Student: The target is a horse (Equus) lipocalin/cytosolic fatty-acid binding domain-containing protein.

Target sequence: MKILLLTLVLGVVCADQEPQSETDYSLTPGEWYTTSIASDDTEKIQENGPLRGYSRRIECISNCSTVAITFYQKINGECRKYIVVGTSTKDDIYKVDFLGENYFQFIFKSSDSLVIYGENVDDEGKVTLVTELLAKEHSVSEQDYQKFKELTEEKGIPAENIEDIINTDDCPN

Starting nanobody, numbered sequentially: QVQLVESGGGLVQAGGSLRLSCAASGFLSSAYVAAWYRQAPGKEREWVAAILVHFDITKYADSVKGRFTISRDNAKNTVYLQMNSLKPEDTAVYYCYVRALGEYWGQGTQVTVSA

Structure prediction before any mutation:
Amino acid sequence: MKILLLTLVLGVVCADQEPQSETDYSLTPGEWYTTSIASDDTEKIQENGPLRGYSRRIECISNCSTVAITFYQKINGECRKYIVVGTSTKDDIYKVDFLGENYFQFIFKSSDSLVIYGENVDDEGKVTLVTELLAKEHSVSEQDYQKFKELTEEKGIPAENIEDIINTDDCPN
Amino acid sequence: QVQLVESGGGLVQAGGSLRLSCAASGFLSSAYVAAWYRQAPGKEREWVAAILVHFDITKYADSVKGRFTISRDNAKNTVYLQMNSLKPEDTAVYYCYVRALGEYWGQGTQVTVSA
């Protein structure tokens, strides 16, 4: 009698621990649209830039130990769809292959926005720093935009390197 | 004036080792990227190794993987390149690079590997 009750209690406790670190900002998975991007190499994020990505969706796999990211690259007005898979390496750092190797981290979350900091290492070993502001609704609050600006400067990217790109997003859903 | 100063270059026989040092004049703790590049005569400058400081990840060109190790000592503001199993094709001028609020390059140090 006592042993059976103890086994049930332990089983319930183990089932409850899984998702606690993500519940406050469980907006990481879902539809996300890139509103602003910044980089220390502005040519890579300006119009026709290879790192100018228009996000569509972030999907979690295995409790976000793996993420699938759907986005467009736009070259000469033509949208090219990509689905890339990022695997967590350590401490919520993800690695993705796209135009070299990319390492990125979610560094801010609100109910309506995400900020991503990433570093791209191309085939020649050049490292490019990038921050991205993603939104649920094609826009963000002024408060979240100011937070993005602060975080961008904390990463050593000048705020004047921010590109507000949402109005150039004419890619499919 | 802030500068990167490389040292440790020289002449070494094939199969030997050298350690390059780059003194970063107080910038290393605030750096985002530290790297080594090299340029052989008649060739373009090429990347050798990098540290992604924020992520604490090291990266290497295929030609040096398993032979070279990049590291740093924040207390000394110094970046190192340990070069083992050196080959004649490693002969080049080696340049230190640091990205912080700006981009900084060293003046280079010659490494010559004799057959």

Tutor: Every structure and change in binding here is predicted, not measured.

Student: Binder I57, in CDR2, rests against target Y103. Is predicted binding increased, decreased or unchanged by I57->R?

Tutor: Decreased. The mutant has no reliable pose, so the cause is uncertain, but a long, charged side chain may suit that aromatic surface poorly.

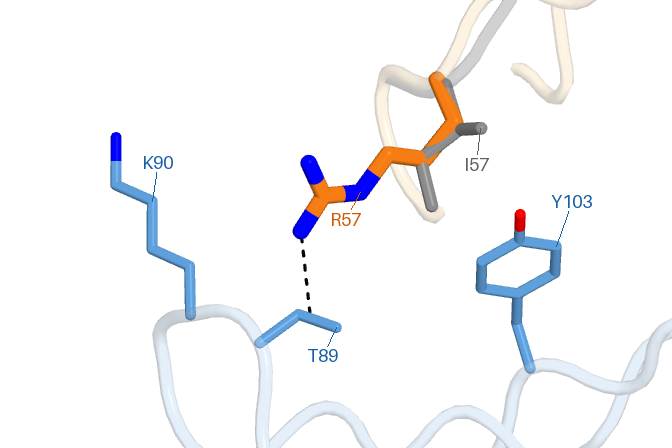
I57->R near target T89, K90 and Y103, with the old side chain gray, the new one orange and target residues blue. The close-ups each come from a single predicted structure, whose polar contacts are dashed; the discussion ignores those that don't recur across predictions.

Student: Binder L101, in CDR3, just grazes target G156. In which direction does L101->Q push predicted binding?

Tutor: Nowhere; it stays about level, and the parent is kept. Glutamine makes no lasting contact, suggesting that leucine's touch adds little.

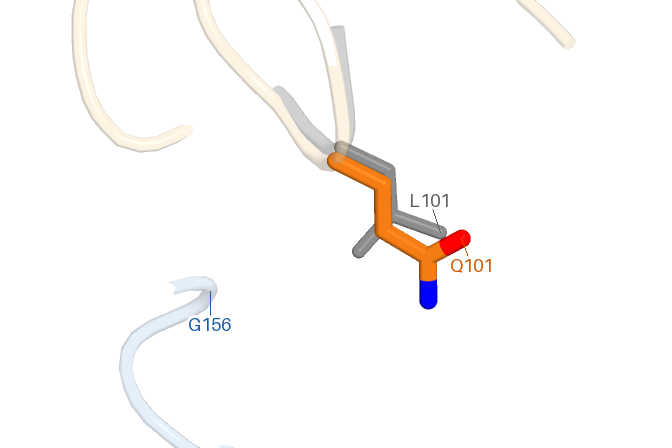
L101->Q near target G156.

Student: Is L101->G, removing that side chain altogether, a predicted gain-of-binding variant?

Tutor: Yes, and it becomes the parent. Glycine has no stable target contact either, so contacts don't explain the gain. Its backbone freedom may help the loop settle.

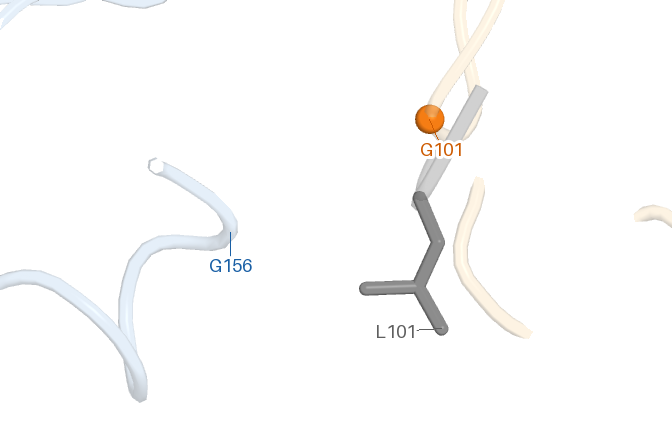
L101->G near target G156.

Student: Binder F55, in CDR2, lies against target I93, Y103, F104, Q105, Y117 and E119. Is F55->H expected to strengthen or weaken the complex?

Tutor: Weaken it greatly, leaving no trustworthy pose. Histidine keeps a ring, but is probably too small and polar for this partly aromatic patch on the target's strands.

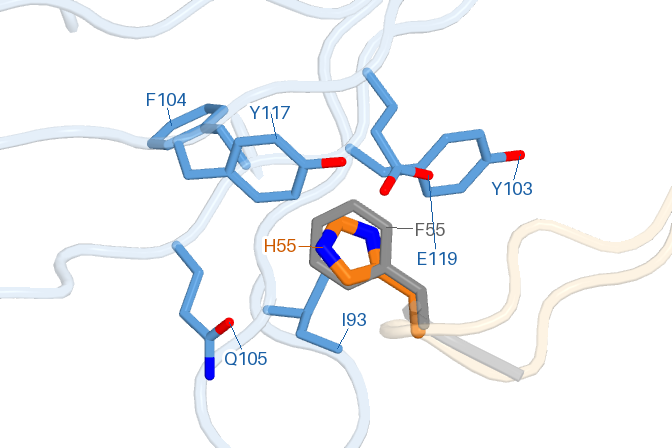
F55->H near target I93, Y103, F104, Q105, Y117 and E119.

Student: How would you classify the predicted effect of I57->Y, at the binder's contact with target Y103?

Tutor: Binding decreases. Tyrosine still meets Y103. Binder L52 gains contact with target E119, and binder V53 gains a backbone hydrogen bond to E119 and contact with target L129, but binder Y32 loses L129. The extra bulk may shift the loops unfavorably.

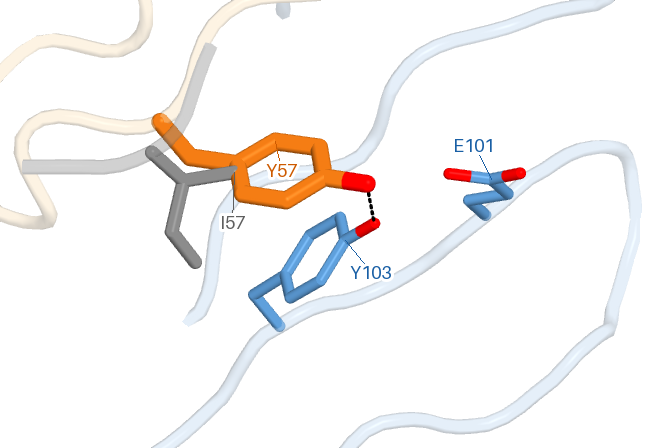
I57->Y near target E101 and Y103.

Student: Which way does F55->I move predicted binding, given phenylalanine's spread across the patch around target Y103 and Y117?

Tutor: Sharply downward, with no dependable placement. Being hydrophobic seems insufficient here; the broad, flat ring probably matters too.

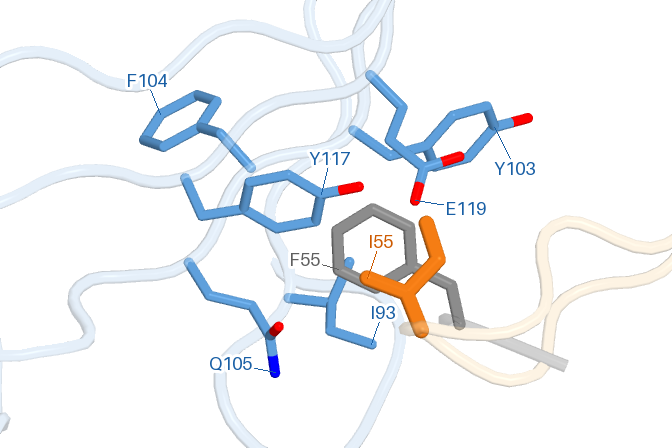
F55->I near target I93, Y103, F104, Q105, Y117 and E119.

Student: Binder R99, in CDR3, presses against target D40 and forms a salt bridge with it. Should R99->K count as a predicted gain?

Tutor: Yes, and it is carried forward. Lysine keeps the salt bridge and adds a hydrogen bond to the backbone of target V127. Its compact charged tip may reach both partners more easily.

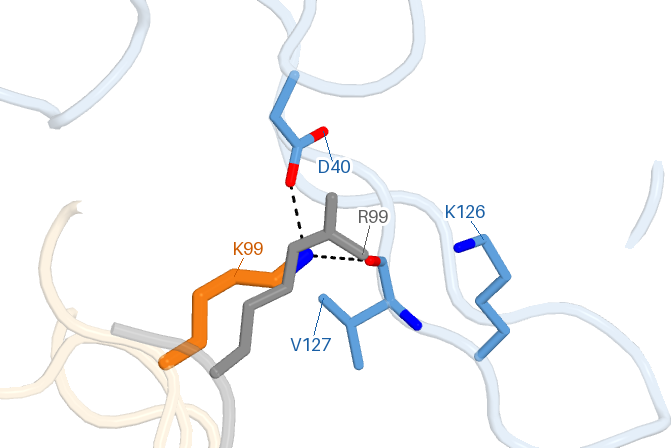
R99->K near target D40, K126 and V127.

Student: Binder L52, in CDR2, nestles against target Y103, V121 and V127. Does L52->N strengthen or weaken the modelled complex?

Tutor: Weakens it severely, and no convincing pose emerges. A polar amide is likely a poor partner for these hydrophobic side chains.

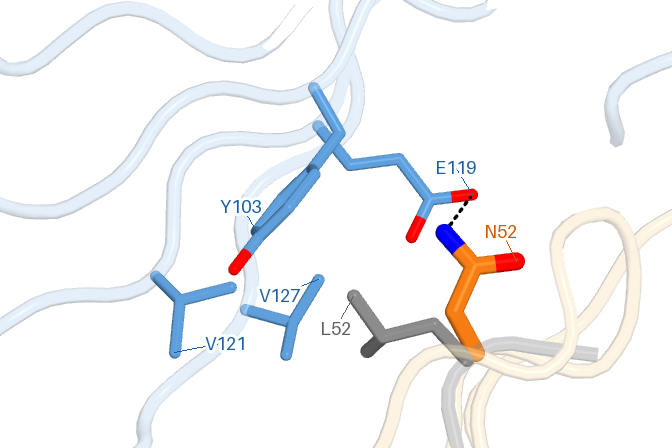
L52->N near target Y103, E119, V121 and V127.

Student: With L52->I facing those same residues, is predicted binding increased, decreased or unchanged?

Tutor: Greatly decreased, again without a reliable pose. Isoleucine matches leucine in size but branches nearer the backbone, so shape appears to matter as well as hydrophobicity.

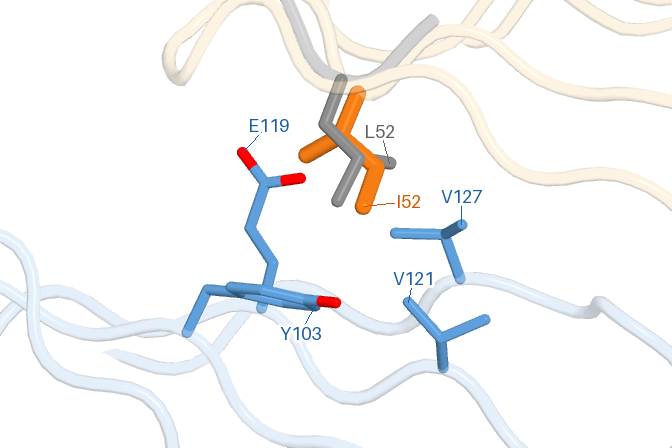
L52->I near target Y103, E119, V121 and V127.

Student: In the parent, Y32 of CDR1 leans on target K155 and G156. Where does Y32->L push predicted binding?

Tutor: Upward, giving a new parent. Leucine keeps only K155. Binder H54 gains a hydrogen bond to target Q105 while losing its packing on K155, and binder K99 reaches target L129. A smaller residue may let its neighbors seat better.

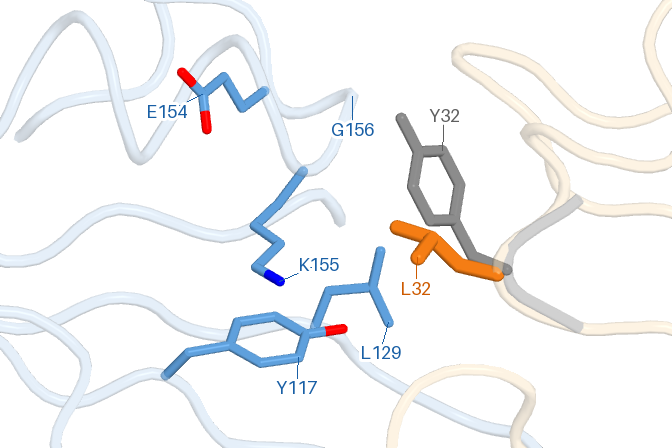
Y32->L near target Y117, L129, E154, K155 and G156.

Student: Binder A34, in CDR1, makes no sustained contact with the target. Is A34->L expected to gain binding?

Tutor: Yes, and it joins the parent. Leucine makes no sustained contact either, so the interface offers no explanation. It might support the loops by filling space within the nanobody.

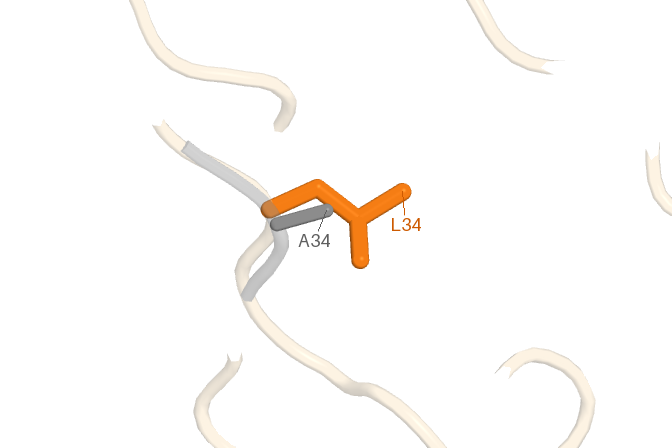
A34->L, with no target residue close enough to be drawn.

Student: Binder F55 now covers target I93, Y103, F104, Y117 and E119. Is F55->K predicted to strengthen or weaken the complex?

Tutor: Weaken it drastically, with no credible pose. Lysine could in principle pair with E119, but presumably cannot replace the ring's packing.

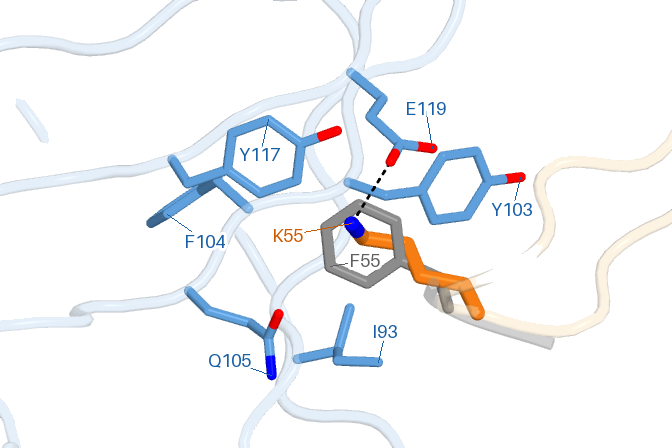
F55->K near target I93, Y103, F104, Q105, Y117 and E119.

Student: Binder K99 touches target D40 and L129, salt-bridges to D40 and hydrogen-bonds to the V127 backbone. How do you classify predicted binding after K99->Q?

Tutor: Greatly decreased. Glutamine manages only a hydrogen bond to D40, which suggests that a neutral polar group cannot stand in for the charge.

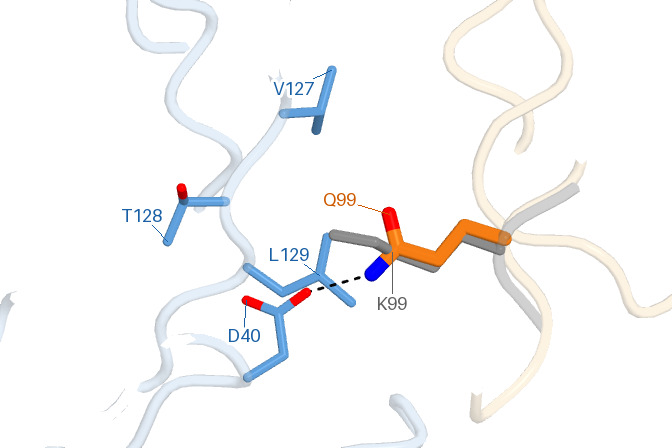
K99->Q near target D40, V127, T128 and L129.

Student: Binder G101 only brushes target G156 in the present parent. In which direction does G101->S take predicted binding?

Tutor: Downward. Serine finds no lasting contact, and packing is lost between binder L32 and target K155, and between binder K99 and target D40. Even a small side chain may alter how the loop sits.

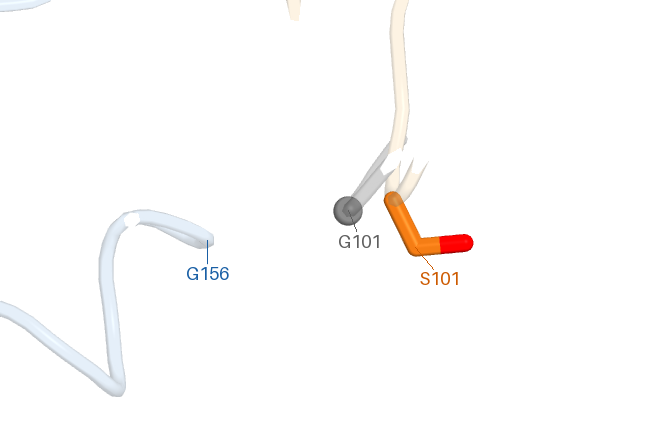
G101->S near target G156.

Student: Is K99->V, at the binder's link to target D40, V127 and L129, a predicted gain-of-binding variant?

Tutor: No, it loses heavily. Valine merely skims L129. Short and uncharged, it can supply neither the salt bridge nor the side-chain hydrogen bond, which likely accounts for the drop.

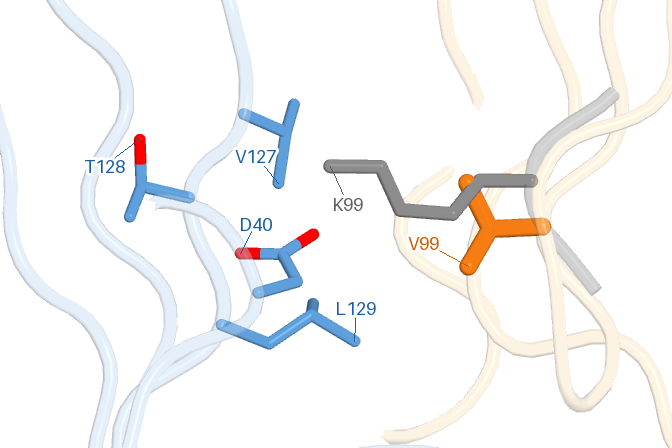
K99->V near target D40, V127, T128 and L129.

Student: Does G101->K, replacing the binder glycine beside target G156, strengthen or weaken the computed complex?

Tutor: Weakens it. Lysine only grazes target E153 and G156, while binder K99 stops packing against target D40. As with serine, giving up glycine may disturb that nearby anchor.

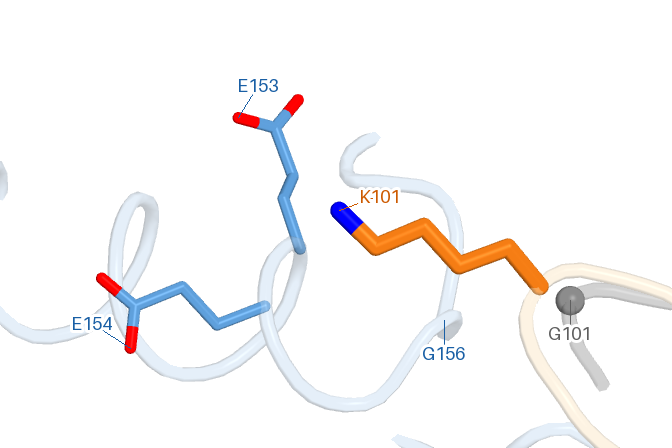
G101->K near target E153, E154 and G156.

Student: Binder L32 sits against target K155. Does L32->A leave predicted binding increased, decreased or unchanged?

Tutor: Increased, so this mutant becomes the parent. Alanine contacts target L129 instead. Binder H54 trades hydrogen bonds to target Q105 and K155 for packing on K155, binder F55 regains Q105, and the backbone of binder D56 hydrogen-bonds to target K90. Less bulk again seems to allow a better fit.

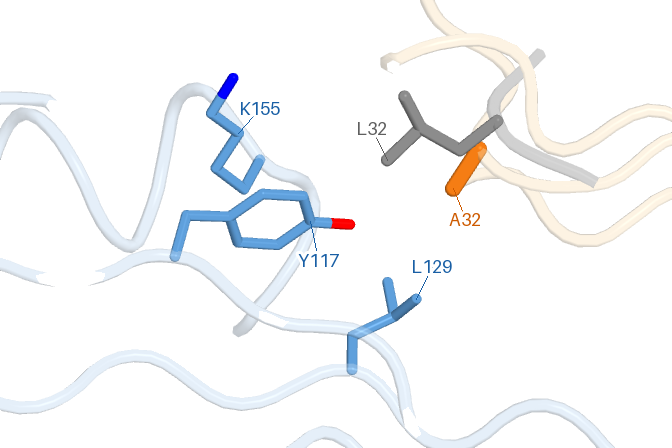
L32->A near target Y117, L129 and K155.

Student: Binder K99 still engages target D40, V127 and L129. Which way does K99->W push predicted binding?

Tutor: Steeply downward. Tryptophan lies against D40 and hydrogen-bonds to the target's G156 backbone, and binder H54 gains a bond to the K155 backbone. But the salt bridge and V127 bond disappear, as do binder D56's bond to target K90 and binder K59's packing on target V121. The new contacts apparently cannot make up for the lost charge.

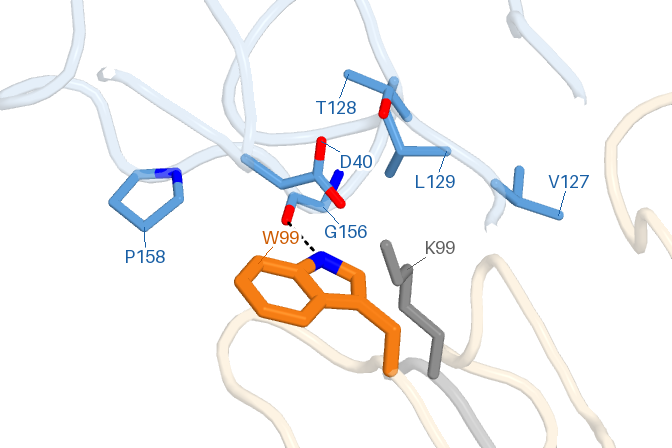
K99->W near target D40, V127, T128, L129, G156 and P158.

Student: Which design is best overall?

Tutor: The one combining Y32->A, A34->L, R99->K and L101->G. It is predicted to bind far better than the start, with a confidently modelled interface.

Its sequence is: QVQLVESGGGLVQAGGSLRLSCAASGFLSSAAVLAWYRQAPGKEREWVAAILVHFDITKYADSVKGRFTISRDNAKNTVYLQMNSLKPEDTAVYYCYVKAGGEYWGQGTQVTVSA

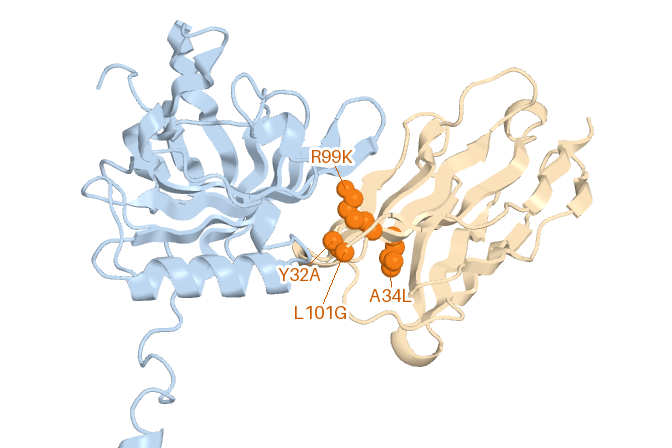
The whole final complex, with the target pale blue, the binder pale orange and side chains that differ from the start as orange spheres.

Student: What does this target want from a binder?

Tutor: The predictions favor a hydrophobic CDR2 shaped to the target's strands: binder F55 on the patch around Y103 and Y117, L52 against Y103, V121 and V127, and I57 beside Y103. They also favor a positive charge at binder position 99, preferably lysine, linking target D40 and the V127 backbone. Binder V33, W47, H54, D56 and K59 make contacts too, including K59's salt bridge to target E101, but their alternatives are untested.

Around these anchors, the favored binder residues are alanine at 32, glycine at 101 and leucine at 34, the last two perhaps acting indirectly. The predictions argue against bulk at 32 or 57, an uncharged residue at 99, and replacing L52 or F55, even with something as similar as isoleucine for leucine.